Q: The target is the ascorbate-specific PTS system EIIA component, with this sequence: MLESLIKKSLIRLGVEANNREEAIIKAATPLVEEGMIESRYIDAIIRSMNENGPYFVLLPSVALPHARPEEGALQNALGITCLTQPVVFGSQGNDPVKYIFTLSATNDGQHLESLANLSDLFEEPSFFEMLDKASDPQEVMDYLERNGEED

The starting binder is: SEEEAERRRRLRILLLELLLLTILLQIVQGAAGDDADDEEAAAESRALEAEIRREYEETKREYHEVRRQ

Structure prediction before any mutation:
């Protein structure tokens, strides 16, 4: 049930970033402002990316940055950030990144179903076509309500 | 078509596997950092990490191969 993770306040369209660290900071900041993560969670994502590589760039143009729950996840949430210009993260085969889905998952396994629903959404071309055209976060919420998937 | 539906189903499974592998990788990498003062434990964590990275890269290759079809 993606709608329970996604709020309009966690959606940022038309975001400008010059590099992968700036992109992550801007993508994750709404989650800090809404109390979904602590700011150190952002630091953890960036540290892991610099030390271990950008493994959260999962498919072409799409990144799902996240860190371990004990590094500052406060509530289950998913942020959606669309960049105006794609940014290179250093992923073989998936660069450059245009869409960032910042995941906060607390320390329970109840989100496996949501992850499956997210993978289904990522394989729907109409979702990304909508993201490219949207100018208001409400348009994203409207799409999810119309095309929301049962568990 | 039936072929396209099957292909999309495989892509969804592979993507879910990639996501789960990235989560598992972070868990193991955290354990390695916590074990930095225990050389044997850190080595075991790095070995497990290497295996997970191999599985991740294999799954990523499969994803791109299926996607190109």
């Amino acid at each position: 049930m993606l709608e329970s993770l996604i709020k309009k306040s966690l959606i940022r369209l038309g975001v400008e970033a010059n590099n992968r660290e700036e992109a992550i900071i801007k993508a994750a900041t709404p989650l800090v402002e809404e109390g979904m993560i602590e700011s150190r969670y952002i630091d953890a994502i960036i540290r892991s990316m610099n030390e271990n590589g950008p493994y959260f760039v999962l498919l072409p143009s799409v990144a799902l940055p996240h860190a371990r729950p004990e590094e500052g996840a406060l509530q289950n949430a998913l942020g959606i950030t669309c960049l105006t210009q794609p940014v290179v993260f250093g992923s073989q085969g998936n660069d450059p990144v245009k869409y960032i889905f910042t995941l906060s998952a607390t320390n329970d396994g109840q989100h496996l179903e949501s992850l499956a629903n997210l993978s289904d959404l990522f394989e729907e071309p109409s979702f990304f076509e909508m993201l490219d055209k949207a100018s208001d976060p409400q348009e994203v919420m409207d799409y999810l309500e119309r095309n929301g998937e049962e568990d | 078509s039936e072929e396209e539906a099957e292909r999309r189903r495989r892509l969804r499974i592979l993507l879910l596997e990639l996501l789960l592998l990235t989560i598992l990788l972070q868990i193991v990498q955290g354990a390695a950092g916590d074990d930095a003062d225990d050389e044997e434990a850190a080595a075991e964590s790095r070995a497990l990490e290497a295996e997970i990275r191999r599985e991740y890269e294999e799954t990523k290759r499969e994803y791109h191969e299926v996607r190109r079809q």

A: All structures and binding effects described here are computed predictions, not laboratory measurements.

Q: The first trial combines binder changes L15→R, L25→Y, Q29→H and R67→K. On the target, these residues respectively touch L58, L59, S119 and F122; Y55; N52; and P60. What happens?

A: A large predicted loss, with no reliable binding pose. Arginine may suit the mostly nonpolar patch poorly, but no single change can be blamed.

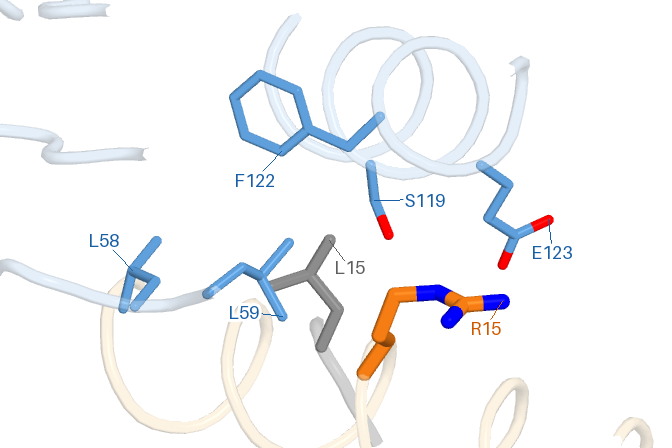
L15→R near target L58, L59 and F122, with the old side chain gray, the new orange and target residues blue. Each close-up shows one of several predicted models, with close polar atoms joined by dashes; the text follows the consensus of the predictions, so the two can differ.

Q: What about K60→Q, in the binder's second helix? The lysine hydrogen-bonds to the backbone of target Q92.

A: It is predicted to be advantageous and becomes the incumbent. Glutamine hydrogen-bonds to target N94 and the L58 backbone. Its amide can both donate and accept, which probably helps it bridge these loops.

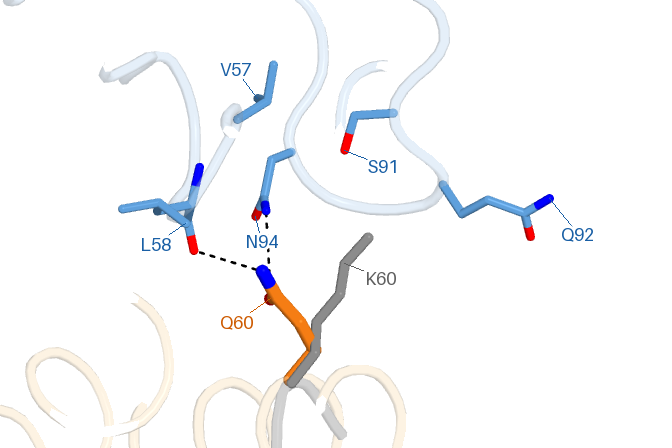
K60→Q with target L58, Q92 and N94.

Q: In the first helix, binder R12 lies against target D120 and E123, forming a salt bridge with D120. How does R12→L fare?

A: It is a predicted loss. The binder shifts, and leucine rests on target A116 instead. Giving up the charge pair is the likely cost.

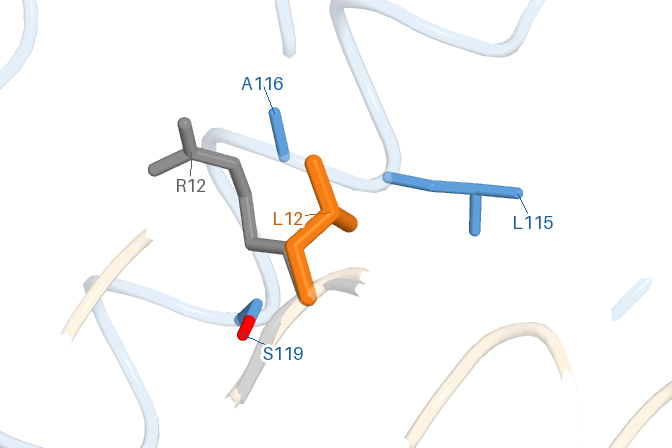
R12→L near target L115, A116 and S119, with the old binder laid onto the new pose.

Q: Binder G30, in the first helix, only grazes target R68. What does G30→R do?

A: The predicted loss is large. Arginine forms a salt bridge with target E71 but sits near R68, where repulsion may outweigh that pairing.

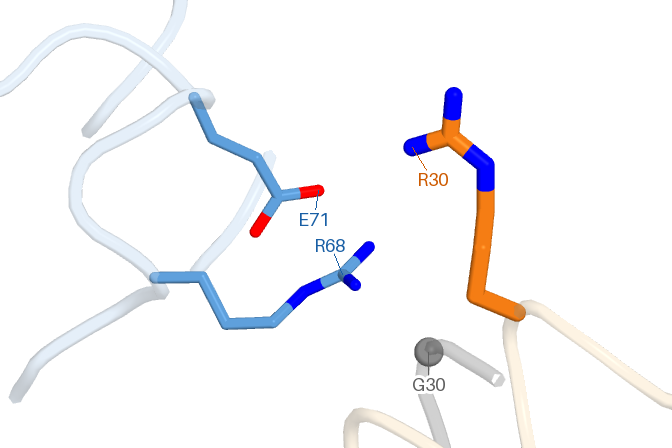
G30→R with target R68 and E71.

Q: Next come R12→K, L18→V, I23→K and R53→H together. Binder R12 pairs with target D120, L18 skims target L58, I23 skims target H66 and L115, and R53 hydrogen-bonds to the target's N52 backbone.

A: The set is predicted to be severely damaging. No dependable pose emerges, so contacts cannot explain the result or single out a change.

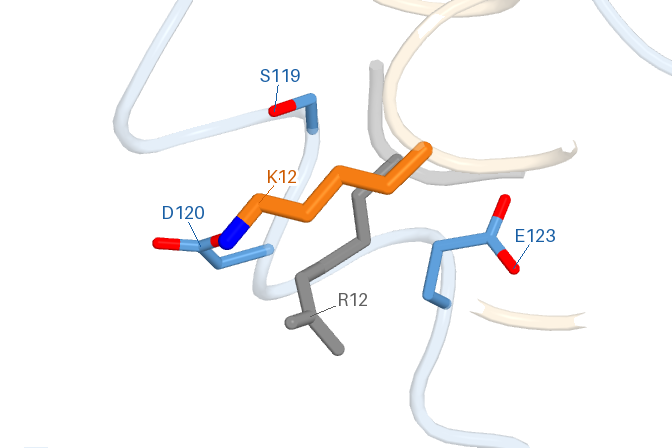
R12→K with target S119, D120 and E123.

Q: And R12→Y, replacing the binder's salt bridge partner for target D120?

A: A large predicted loss. The ring lies on target L115, A116 and S119, away from the acidic residues. That packing apparently cannot replace the positive charge.

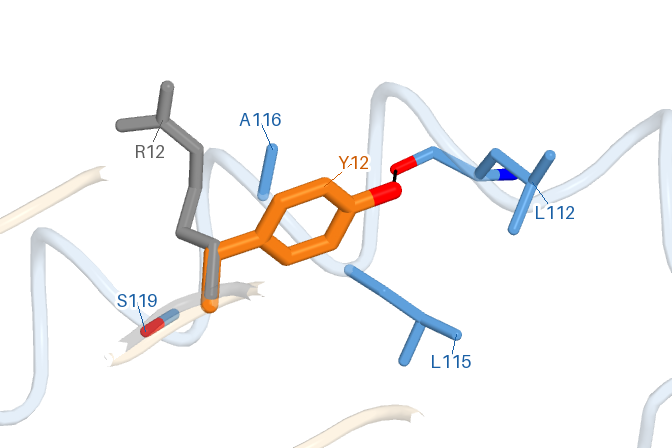
R12→Y near target L115, A116 and S119, with the old binder laid onto the new pose.

Q: Binder Q60 hydrogen-bonds to target N94 and the L58 backbone. What follows from Q60→N?

A: It is predicted to be very damaging. Both bonds disappear. Asparagine keeps the amide but is one carbon shorter, probably too short to span the gap.

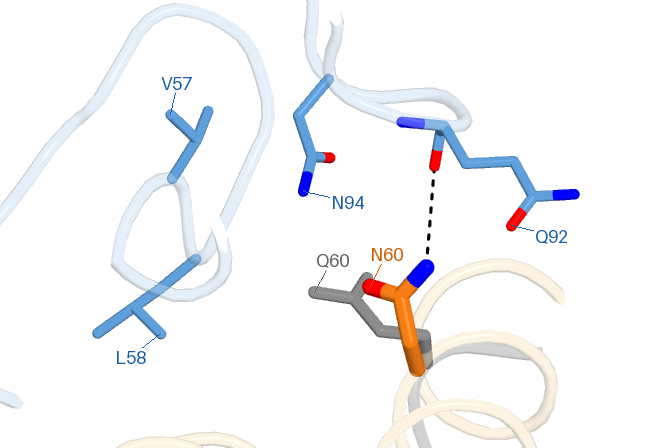
Q60→N with target L58, Q92 and N94.

Q: How about L16→K, where the binder's first helix rests on target L115 and A116?

A: This brings a large predicted loss. Lysine touches target S119 instead, and binder Q60 loses its backbone bond. The nonpolar patch likely favors leucine over a charged group.

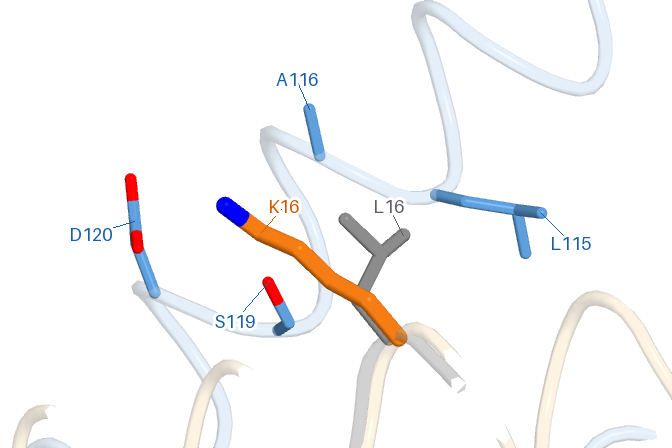
L16→K with target L115, A116 and S119.

Q: One turn along, binder L19 nestles against target L58, L64 and L115. What does L19→I give?

A: A predicted gain, making it the incumbent. Isoleucine keeps all three partners, while binder L16 and L20 pick up target L112. Branching nearer the backbone may seat the helix better.

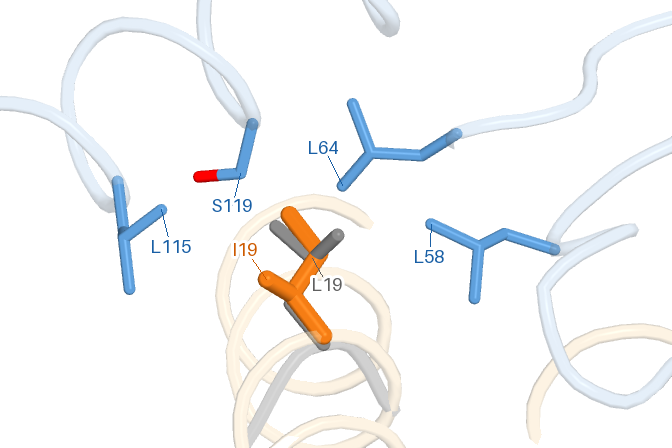
L19→I with target L58, L64 and L115.

Q: Binder Q29, further along that helix, hydrogen-bonds to target N52. What about Q29→L?

A: It is predicted to be damaging. Leucine touches target N52 and Y55, but its side chain cannot hydrogen-bond, and binder Q26 and R53 each lose a bond too. This spot seems to prefer a polar group.

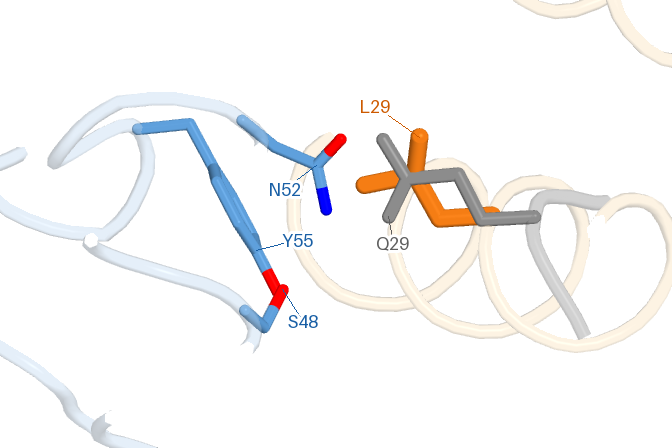
Q29→L with target N52 and Y55.

Q: What if R12→E replaces the binder arginine paired with target D120?

A: The predicted loss is large. Glutamate still touches target D120 and E123, but attraction presumably turns into repulsion. Together with leucine and tyrosine, this points to a need for positive charge.

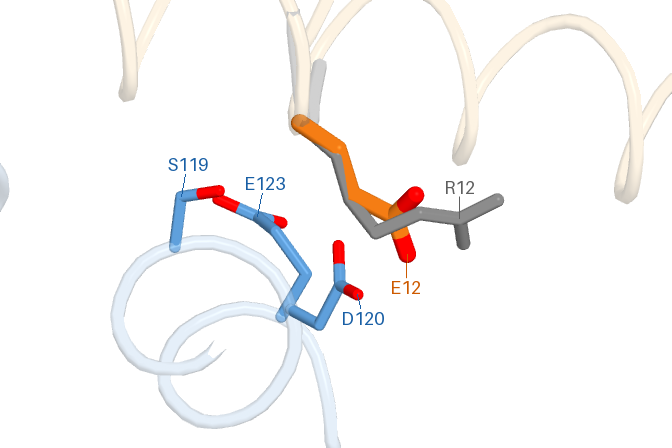
R12→E with target D120 and E123.

Q: Binder Q26, in the first helix, contacts target H66 and A67 and hydrogen-bonds to the H66 backbone. How does Q26→M do?

A: It comes out as a predicted loss. Methionine extends to target R68 but drops the hydrogen bond, and binder R12 loses its salt bridge. Extra packing seems a poor trade.

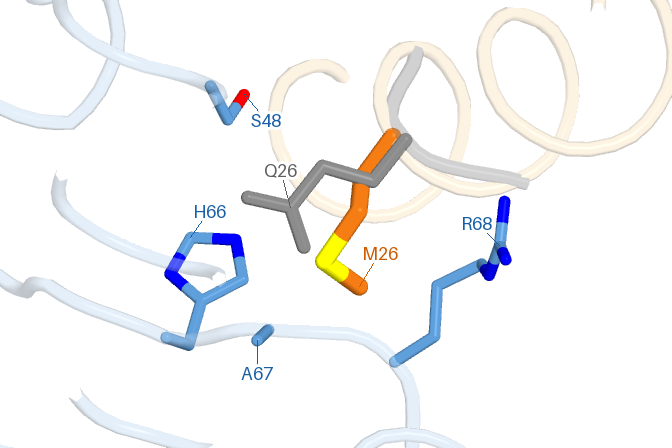
Q26→M with target H66, A67 and R68.

Q: In the second helix, binder Y56 lies on target Y55 and hydrogen-bonds to the Y55 and V57 backbone. And Y56→F?

A: It is predicted to be damaging. The ring contacts target Y55 and L58, but those bonds go with the hydroxyl, as does binder Q60's bond to target N94. The hydroxyl probably anchors this helix to the loop.

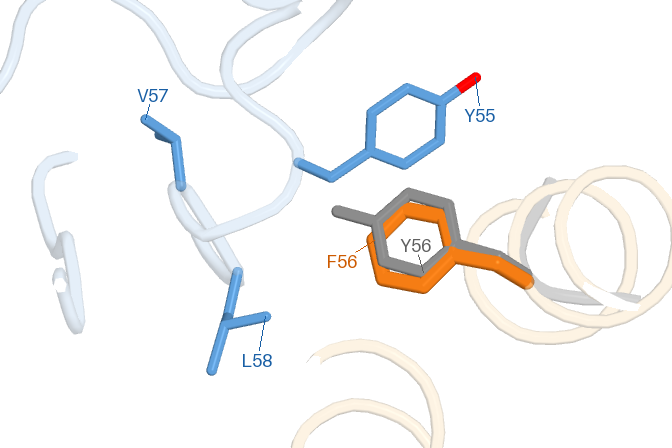
Y56→F with target Y55, V57 and L58.

Q: Now take L15→I, T22→V, Q26→T and R53→L together. Binder L15 touches target L58, L59, S119, F122 and E123, and T22 touches target Y55. Binder Q26 hydrogen-bonds to target H66, and R53 to target N52 and Y55.

A: The combination is a predicted gain and becomes the incumbent. Binder I15 keeps those partners except L58, V22 adds target F56 and H66, and T26 hydrogen-bonds to target Y55 and H66. Binder L53 makes no lasting contact, while R12 gains a salt bridge with target E123. Compact, branched side chains may fit more closely, but no change can be credited alone.

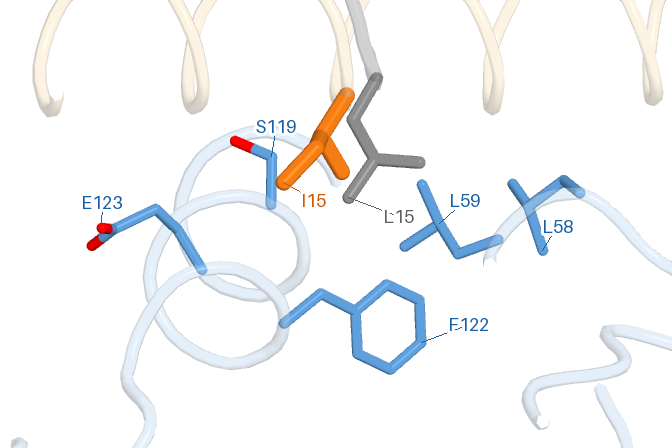
L15→I with target L58, L59, S119, F122 and E123.

Q: Binder I27, in the first helix, just brushes target R68. What does I27→M do?

A: It is predicted to be tolerated, with no clear difference, so the incumbent stays. Methionine lies against target R68 and P69, but binder D34 loses its salt bridge to R68. The effects may cancel.

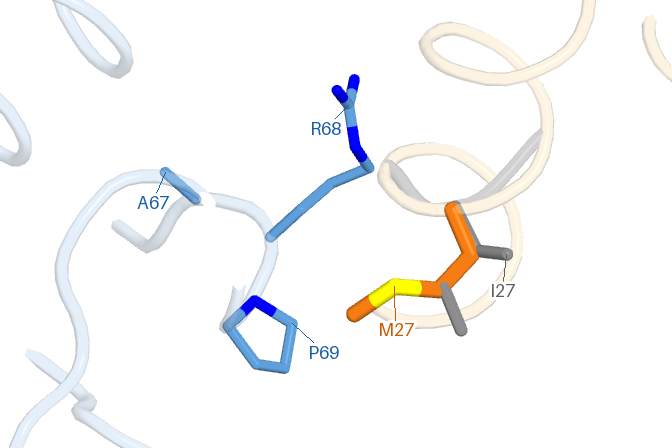
I27→M with target R68 and P69.

Q: And R61→E, at a second-helix binder position with no persistent target contact?

A: The prediction is neutral, and the incumbent stays. Glutamate also stays clear of the target, which probably explains why reversing the charge matters so little.

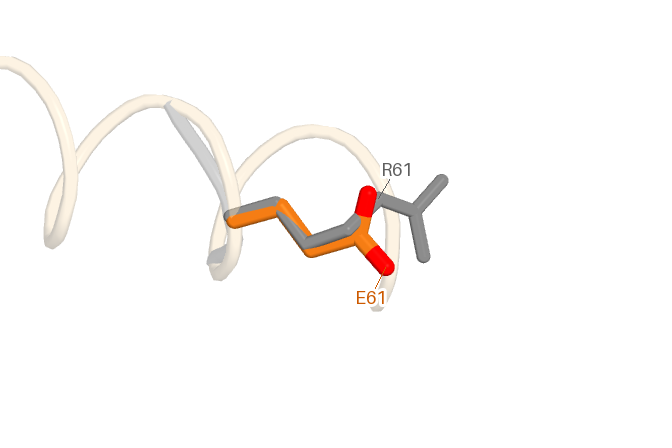
R61→E, with no target residue close enough to draw.

Q: Which design is best overall?

A: The one carrying K60→Q, L19→I, L15→I, T22→V, Q26→T and R53→L. It shows a large predicted gain over the start, with a confidently modelled interface: SEEEAERRRRLRILILELILLVILLTIVQGAAGDDADDEEAAAESRALEAEILREYEETQREYHEVRRQ

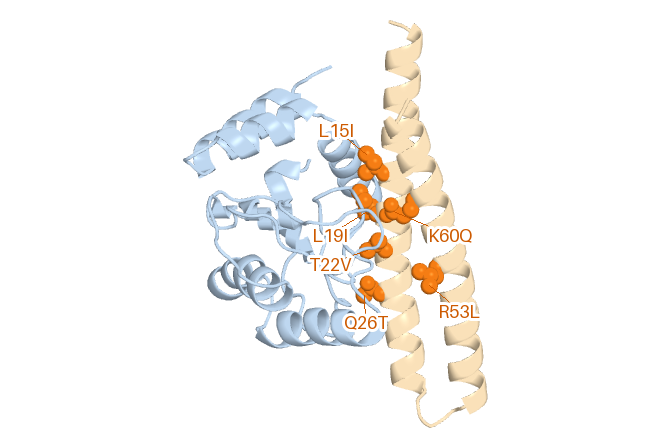
The final complex, with the target pale blue, the binder pale orange and side chains that differ from the start as orange spheres.

Q: What does this target want from a binder?

A: The predictions favor a nonpolar face on the first helix. Binder I15, L16 and I19 cover the patch around target L58, L59, L115 and F122, with isoleucine preferred to leucine at 19. Beside it, binder R12 supplies positive charge to target D120 and E123.

Around that core, they favor hydrogen-bonding side chains of suitable length: binder Q29 for target N52, Y56 for the target's Y55 backbone, and Q60 for target N94 and the L58 backbone. Binder V22 and T26 fit against target Y55 and H66, though they, like I15, are supported only as part of a group.

The predictions disfavor neutral or acidic replacements at binder position 12, lysine at 16, arginine at 30, a shorter amide at 60, and trading hydrogen bonds for nonpolar contact at 26, 29 or 56.